Researcher: The target is a bacterial LysR family transcriptional regulator, possibly just one domain of it: MELRHLKYFVTVAEELSFSRAAVRLDISQPTLSRQIKNLEDELNVVLFLRQSDGLILTEGGKFFLEQSKRYFTSQSCRRANPQGSLH

The starting nanobody is: QVQLVESGGGSVQAGGSLRLSCAASGQTSNIFRMGWFRQAPGKEREGVAALHIILATPYYADSVKGRFTVSLDNAKNTVYLQMNSLKPEDTALYYCAAKGWVPRPNGTYGPEYYWGQGTQVTVSA

Co-folded model of the target and the binder:
Amino acid sequence: MELRHLKYFVTVAEELSFSRAAVRLDISQPTLSRQIKNLEDELNVVLFLRQSDGLILTEGGKFFLEQSKRYFTSQSCRRANPQGSLH
Amino acid sequence: QVQLVESGGGSVQAGGSLRLSCAASGQTSNIFRMGWFRQAPGKEREGVAALHIILATPYYADSVKGRFTVSLDNAKNTVYLQMNSLKPEDTALYYCAAKGWVPRPNGTYGPEYYWGQGTQVTVSA
């Protein structure tokens, strides 16, 4: 599992939208969807469901988001951001 | 359930600075986005700045880019909006907002939205 797939997953979860996440990641929506599918196949778990009221997380999706959160919050990325940071 | 409390509003001359704070309390571990909206009299509420919590990625409205900075103190569950080079057009009621994942009865998780009461910012010429 590559770190970029983790970033893609978290970005979709934070945007609640594949299309907005794709724009933010500067990749096509079909590419993002394929990468998420590949991640789901690797983990052998479905992470997202589409319902009439929007995008939701499965139980496995929430668990994986918590693991991803621990990874990213242990990194130094929290003091600065790439677009509007004071650093 | 999450509660959001804003502070730091007030009156300032054009060109001045203010710093808004928004403290989150309650079940804050599920929050994935915090940010700021504003509403001037007679206008629709508009997004000003937001921070995606996990990746720490900010977003800014074009009208505030380069002047406003959003940041997070994760230990205090507090998001800040530093407002520099203020203009009379920035006069508005500023609201803190947050989104979080909450459990549903079938074991899935859906988004939930939270709003503060707002804090007034007034910029005089």

Modeller: All structures and outcomes here are computed, and no affinity is measured.

Researcher: Numbering sequentially, binder CDR3 residue R104 hydrogen-bonds to target Q51 and salt-bridges D53. Y109 pairs backbones with target L57 and rests against E59 and K62. What would you expect R104I with Y109H to do to binding?

Modeller: Probably weaken it greatly. No reliable pose emerges, so the start remains the incumbent. Losing the charge pair or shrinking the aromatic ring could contribute.

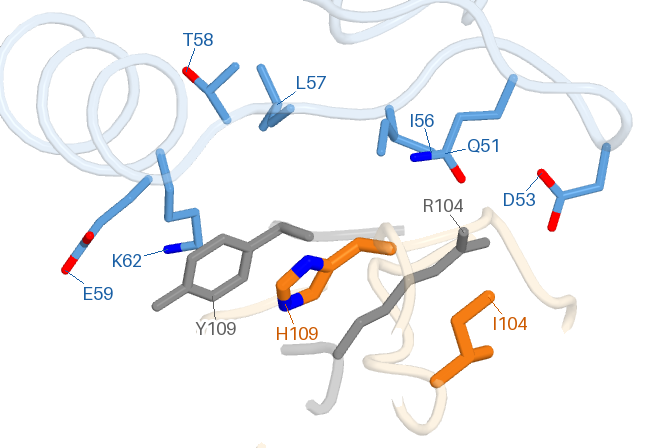
R104I and Y109H (old side chains gray, new orange), overlaid on the earlier pose near target D53, L57 and K62 (blue). Dashes in these pictures mark polar contacts in a single prediction; some don't hold up in repeat predictions, and the text doesn't count them.

Researcher: In CDR2, I54 lies against target V10, L65, K69 and F72, its backbone bonding to E14. G110 grazes target I56. Does I54L with G110D weaken or strengthen binding?

Modeller: It weakens predicted binding sharply, leaving no dependable pose. The largely hydrophobic patch may need isoleucine's shape, or aspartate may not fit at 110.

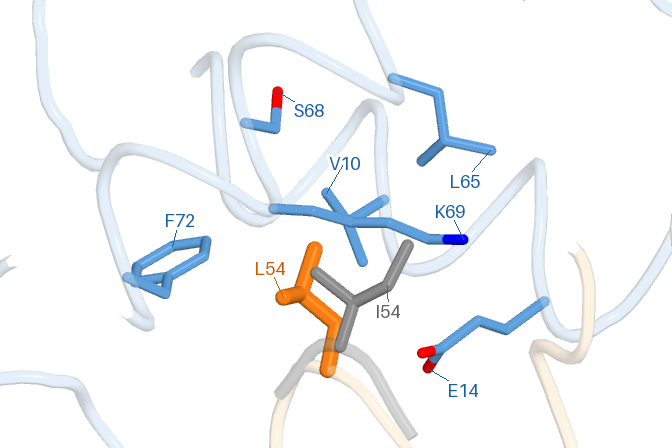
I54L beside target V10, L65, K69 and F72.

Researcher: N30 hydrogen-bonds to target K62, and H52 to target E15 and R24 while touching E14. P103 has no steady partner, and Y109 sits at target L57, E59 and K62. Would N30D, H52Y, P103R and Y109W leave binding unaffected?

Modeller: No, predicted binding rises, making this the incumbent. The pose shifts. D30 salt-bridges target K62, though close to acidic E66, and R103 salt-bridges target E59. Y52 keeps the packing and the E15 bond, and W109 keeps the backbone pairing. Complementary charges plausibly help, but no substitution is isolated.

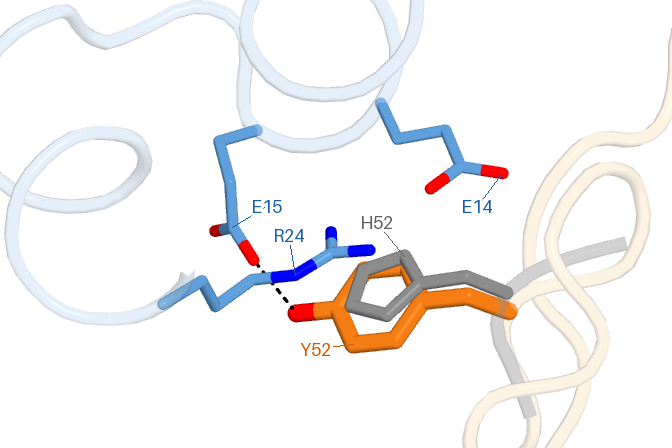
H52Y beside target E14, E15 and R24.

Researcher: F32 touches target E14, I54 and L55 cover target V10 and F72, and T57 brushes target R24. Claim: the design with F32G, I54V, L55A and T57V binds about as well as the incumbent. True or false?

Modeller: False; it is predicted to bind far worse and cannot be placed confidently. Trimming several hydrophobic side chains probably removes too much buried surface.

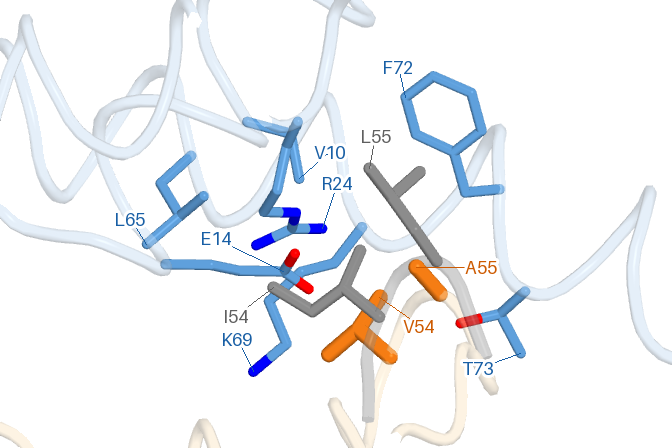
I54V and L55A, overlaid on the earlier pose near target V10, E14 and F72.

Researcher: Y52 meets target E14, E15 and R24, L55 meets V10 and F72, T108 meets I56, and W109 meets L57 and K62. Does binding get worse or better with Y52R, L55F, T108A and W109Y?

Modeller: Much worse, most likely, with no trustworthy pose. Arginine could be repelled by target R24, or phenylalanine could crowd its site, but the cause is unresolved.

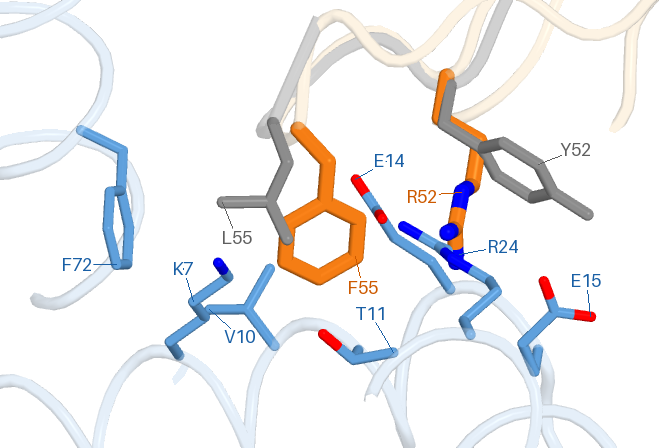
Y52R and L55F, overlaid on the earlier pose near target V10, E15, R24 and F72.

Researcher: I only want improvements. Binder Y52 and Y59 both lean on target R24, with Y52 also on E14 and E15. Does Y52E with Y59E qualify?

Modeller: It doesn't; predicted binding falls steeply and the pose becomes uncertain. Glutamate might suit target R24, but at 52 it trades a ring for a negative charge beside acidic neighbours.

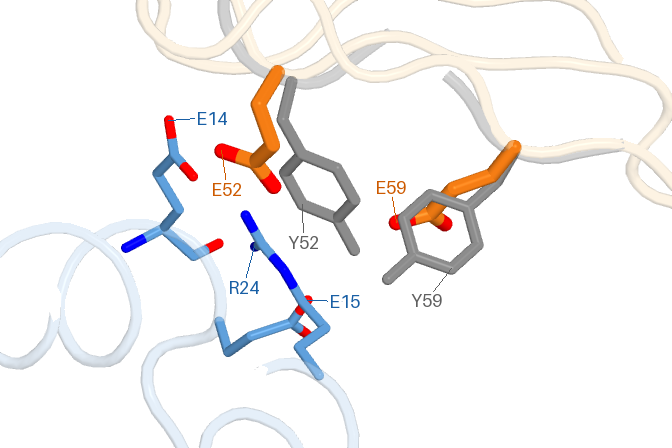
Y52E and Y59E, overlaid on the earlier pose near target E14, E15 and R24.

Researcher: D30 pairs with target K62, and Y52 hydrogen-bonds to target E15. What do you expect from D30K with Y52N?

Modeller: Probably much weaker binding, with no settled pose. Lysine would face a like charge at target K62, and asparagine offers less packing surface than tyrosine.

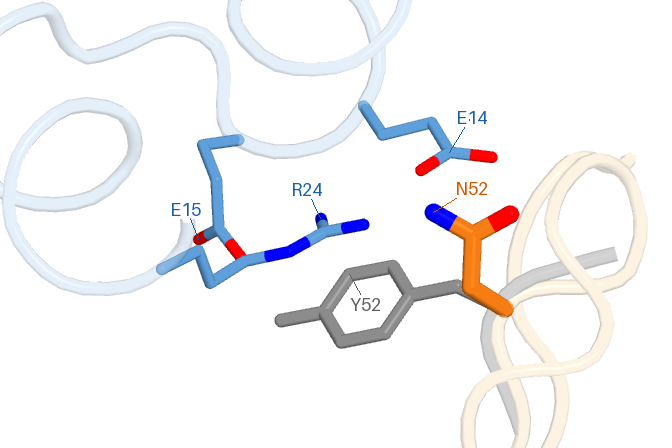
Y52N, overlaid on the earlier pose near target E14, E15 and R24.

Researcher: The backbone of S29 bonds to target K69, and T108 rests on target I56. Does S29T with T108D weaken or strengthen binding?

Modeller: It weakens it in the prediction. Both contacts survive, so they don't explain the drop. Aspartate may sit poorly between hydrophobic I56 and acidic E59 on the target.

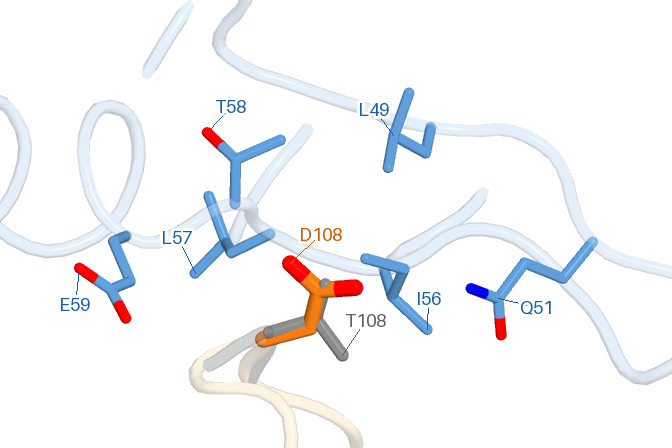
T108D beside target I56 and E59.

Researcher: L55 contacts target V10, E14 and F72, while W109 contacts target L57 and K62. Would L55I with W109R leave binding unaffected?

Modeller: No, predicted binding drops heavily, without a credible pose. Arginine puts positive charge near target K62, and isoleucine's branching may fit differently.

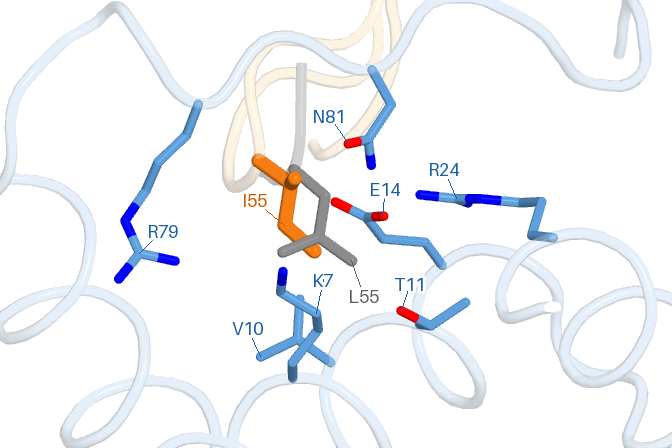
L55I beside target V10, E14 and R24.

Researcher: S29 bonds through its backbone to target K69, and Y52 spans target E14, E15 and R24. Claim: S29Y with Y52L matches the incumbent. True or false?

Modeller: False; modelled binding is far worse, and no pose is convincing. Leucine has neither a ring nor a polar group for that charged patch, and tyrosine may be too bulky at 29.

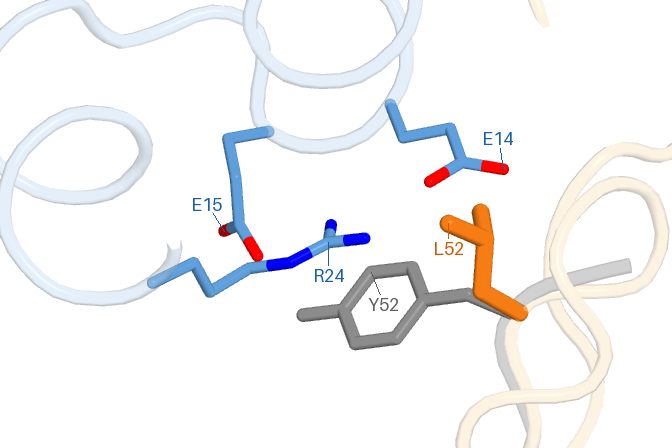
Y52L, overlaid on the earlier pose near target E14, E15 and R24.

Researcher: T57 only skims target R24, and T108 lies on target I56. Is binding worse or better with T57E and T108G?

Modeller: Better, most likely, and this becomes the incumbent. E57 forms salt bridges with target K7 and R24, and the G108 backbone bonds to target E59. Binder R104 loses its Q51 bond but settles against I56. Acid meeting a basic patch is an appealing explanation, though glycine's flexibility may also contribute.

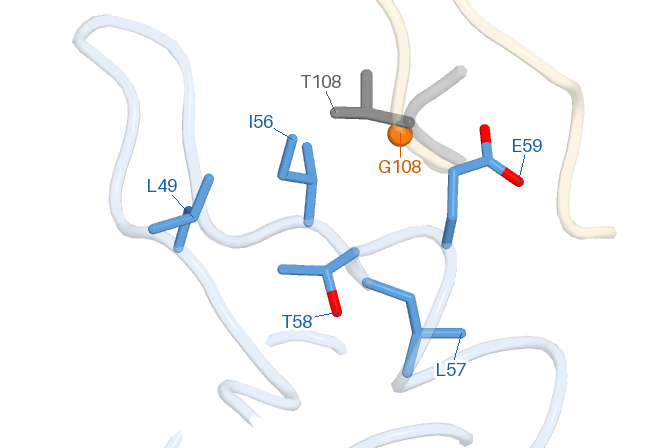
T108G beside target I56, L57 and E59.

Researcher: F32 rests on target E14, I53 scarcely reaches it, I54 covers target V10, K69 and F72, and A56 has no steady contact. Do F32T, I53R, I54K and A56L together qualify as an improvement?

Modeller: They don't; predicted binding falls a long way, and the pose shifts. T32 bonds to the backbone of target E14 and L56 meets target T11, but R53 and K54 make only glancing contact, and E57 loses its salt bridges. The new contacts apparently cannot make up for those bridges and the hydrophobic packing at 54.

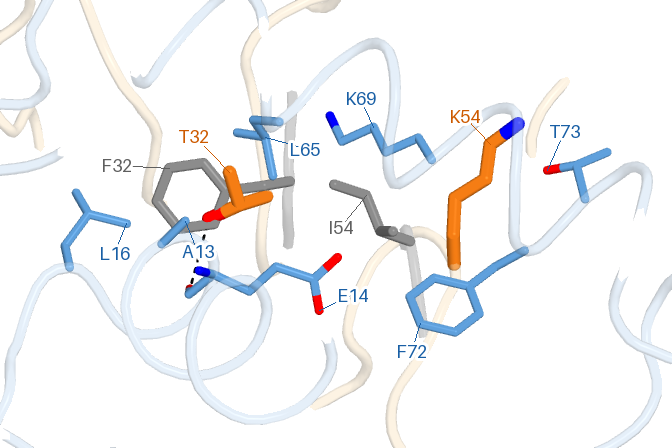
F32T and I54K near target E14, L16, K69 and F72.

Researcher: L55 sits against target K7, V10, E14 and F72, and E57 bridges K7 and R24. Binder Y59 grazes target R24, and G107 grazes target I56 and E59. What should L55S, E57N, Y59K and G107T do?

Modeller: Probably weaken binding. S55 hydrogen-bonds to target E14 and R24, but N57 hardly reaches R24, K59 has no steady partner and T107 stays peripheral. The new bonds seem a poor trade for the lost packing and charge pairs.

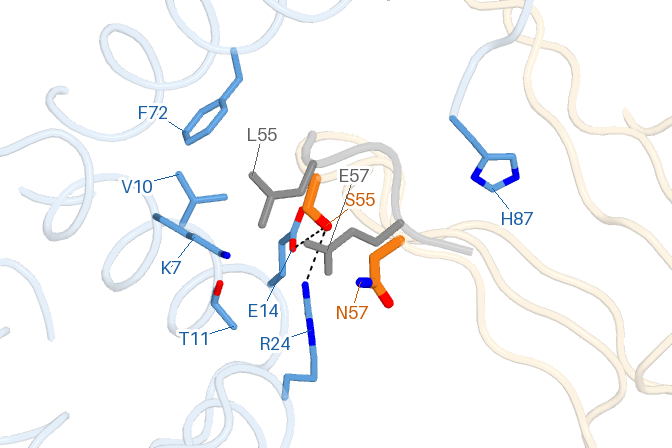
L55S and E57N near target K7, V10, E14 and R24.

Researcher: D30 salt-bridges target K62, and Y52 bonds to target E15 while touching E14 and R24. Does D30T with Y52W weaken or strengthen binding?

Modeller: It weakens predicted binding greatly. T30 has no lasting contact, and W52 keeps the packing without the hydrogen bond. The lost salt bridge is a plausible cause, but tryptophan's share is unknown.

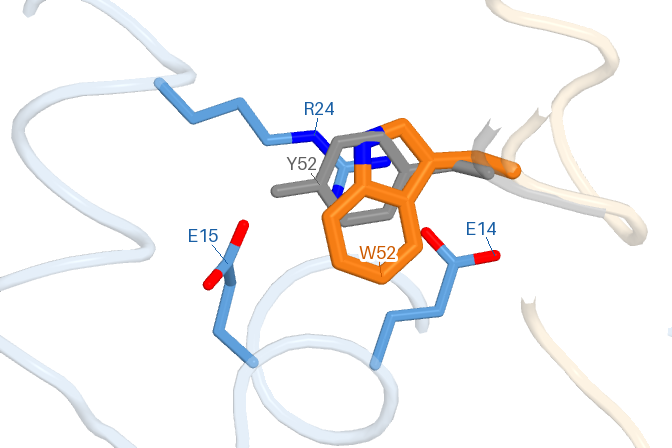
Y52W beside target E14, E15 and R24.

Researcher: A56 makes no steady contact, and P111 touches target L16. Would A56G with P111I leave binding unaffected?

Modeller: No, predicted binding rises, giving a new incumbent. G56 stays out of contact and I111 still touches L16. Binder K99 no longer sits near like-charged target R20, while W101 loses contact with target L57. The contacts don't clearly explain the gain, though isoleucine may cover L16 better.

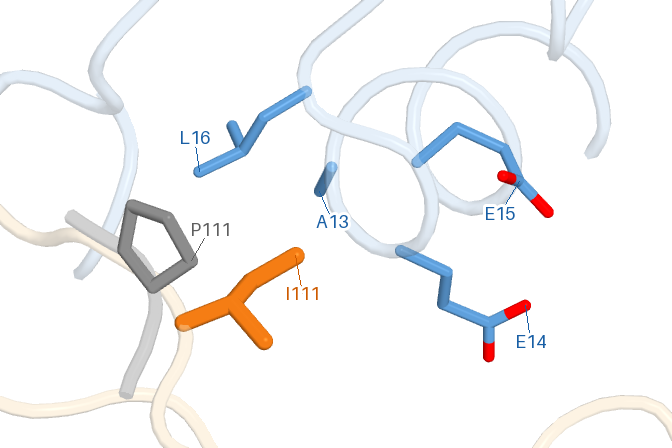
P111I beside target E15 and L16.

Researcher: R104 salt-bridges target D53 and lies on I56, while G110 brushes target L16. Claim: R104L with G110T binds about as well as the incumbent. True or false?

Modeller: True, about equally in the prediction, so the incumbent stays. L104 keeps the I56 contact and T110 remains marginal. The G108 backbone bonds to target E59, and I111 reaches target E15. The D53 bridge looks dispensable here, or is offset by these gains.

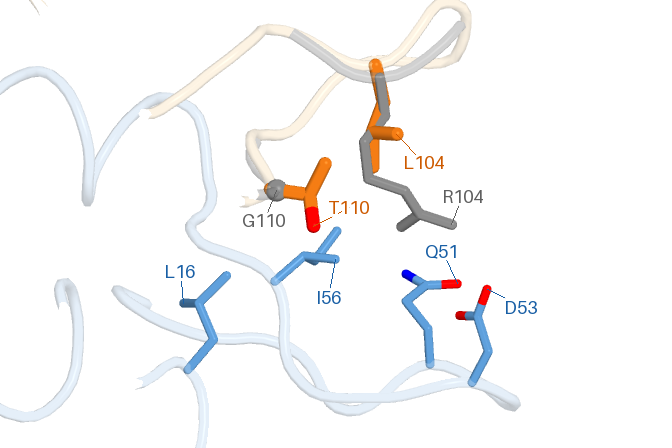
R104L and G110T near target L16, D53 and I56.

Researcher: I54 covers target V10, K69 and F72. W101 lies against target A13, E14 and L65 and bonds to the A13 backbone. Is binding worse or better with I54F and W101F?

Modeller: Far worse, most likely, with no reliable pose. Phenylalanine cannot donate tryptophan's hydrogen bond, and it may be the wrong shape at 54.

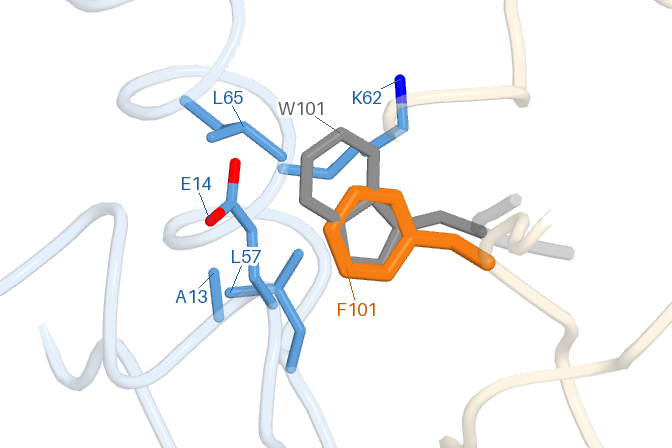
W101F, overlaid on the earlier pose near target A13, E14 and L65.

Researcher: Which design is best overall?

Modeller: The one carrying N30D, H52Y, A56G, T57E, P103R, T108G, Y109W and P111I. Its modelled interface is confident, and it is predicted to bind far better than the start: QVQLVESGGGSVQAGGSLRLSCAASGQTSDIFRMGWFRQAPGKEREGVAALYIILGEPYYADSVKGRFTVSLDNAKNTVYLQMNSLKPEDTALYYCAAKGWVRRPNGGWGIEYYWGQGTQVTVSA

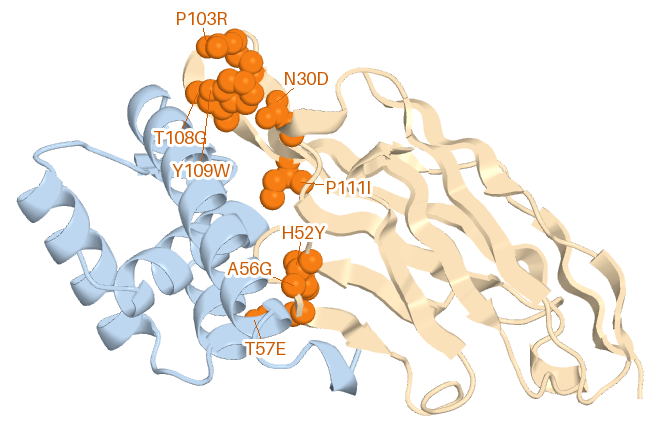
The final complex, with target pale blue, binder pale orange and substituted side chains as orange spheres.

Researcher: What does this target want from a binder?

Modeller: The predictions favor hydrophobic packing bordered by complementary charges. Binder I54 and L55 cover target V10 and F72, W101 fits against A13 and L65, and I111 covers L16. Aromatic rings suit binder 52, against target E14 and R24, and 109, whose backbone pairs with target L57. Acids at binder 30 and 57 meet target K62 and R24, while arginine at 103 meets target E59. Position 104 appears more forgiving, accepting leucine against target I56.

The predictions disfavor designs that reshape I54, L55 or W101, replace Y52, remove those acids, or put positive charge near target K62. Because substitutions always come in groups, these preferences remain inferences.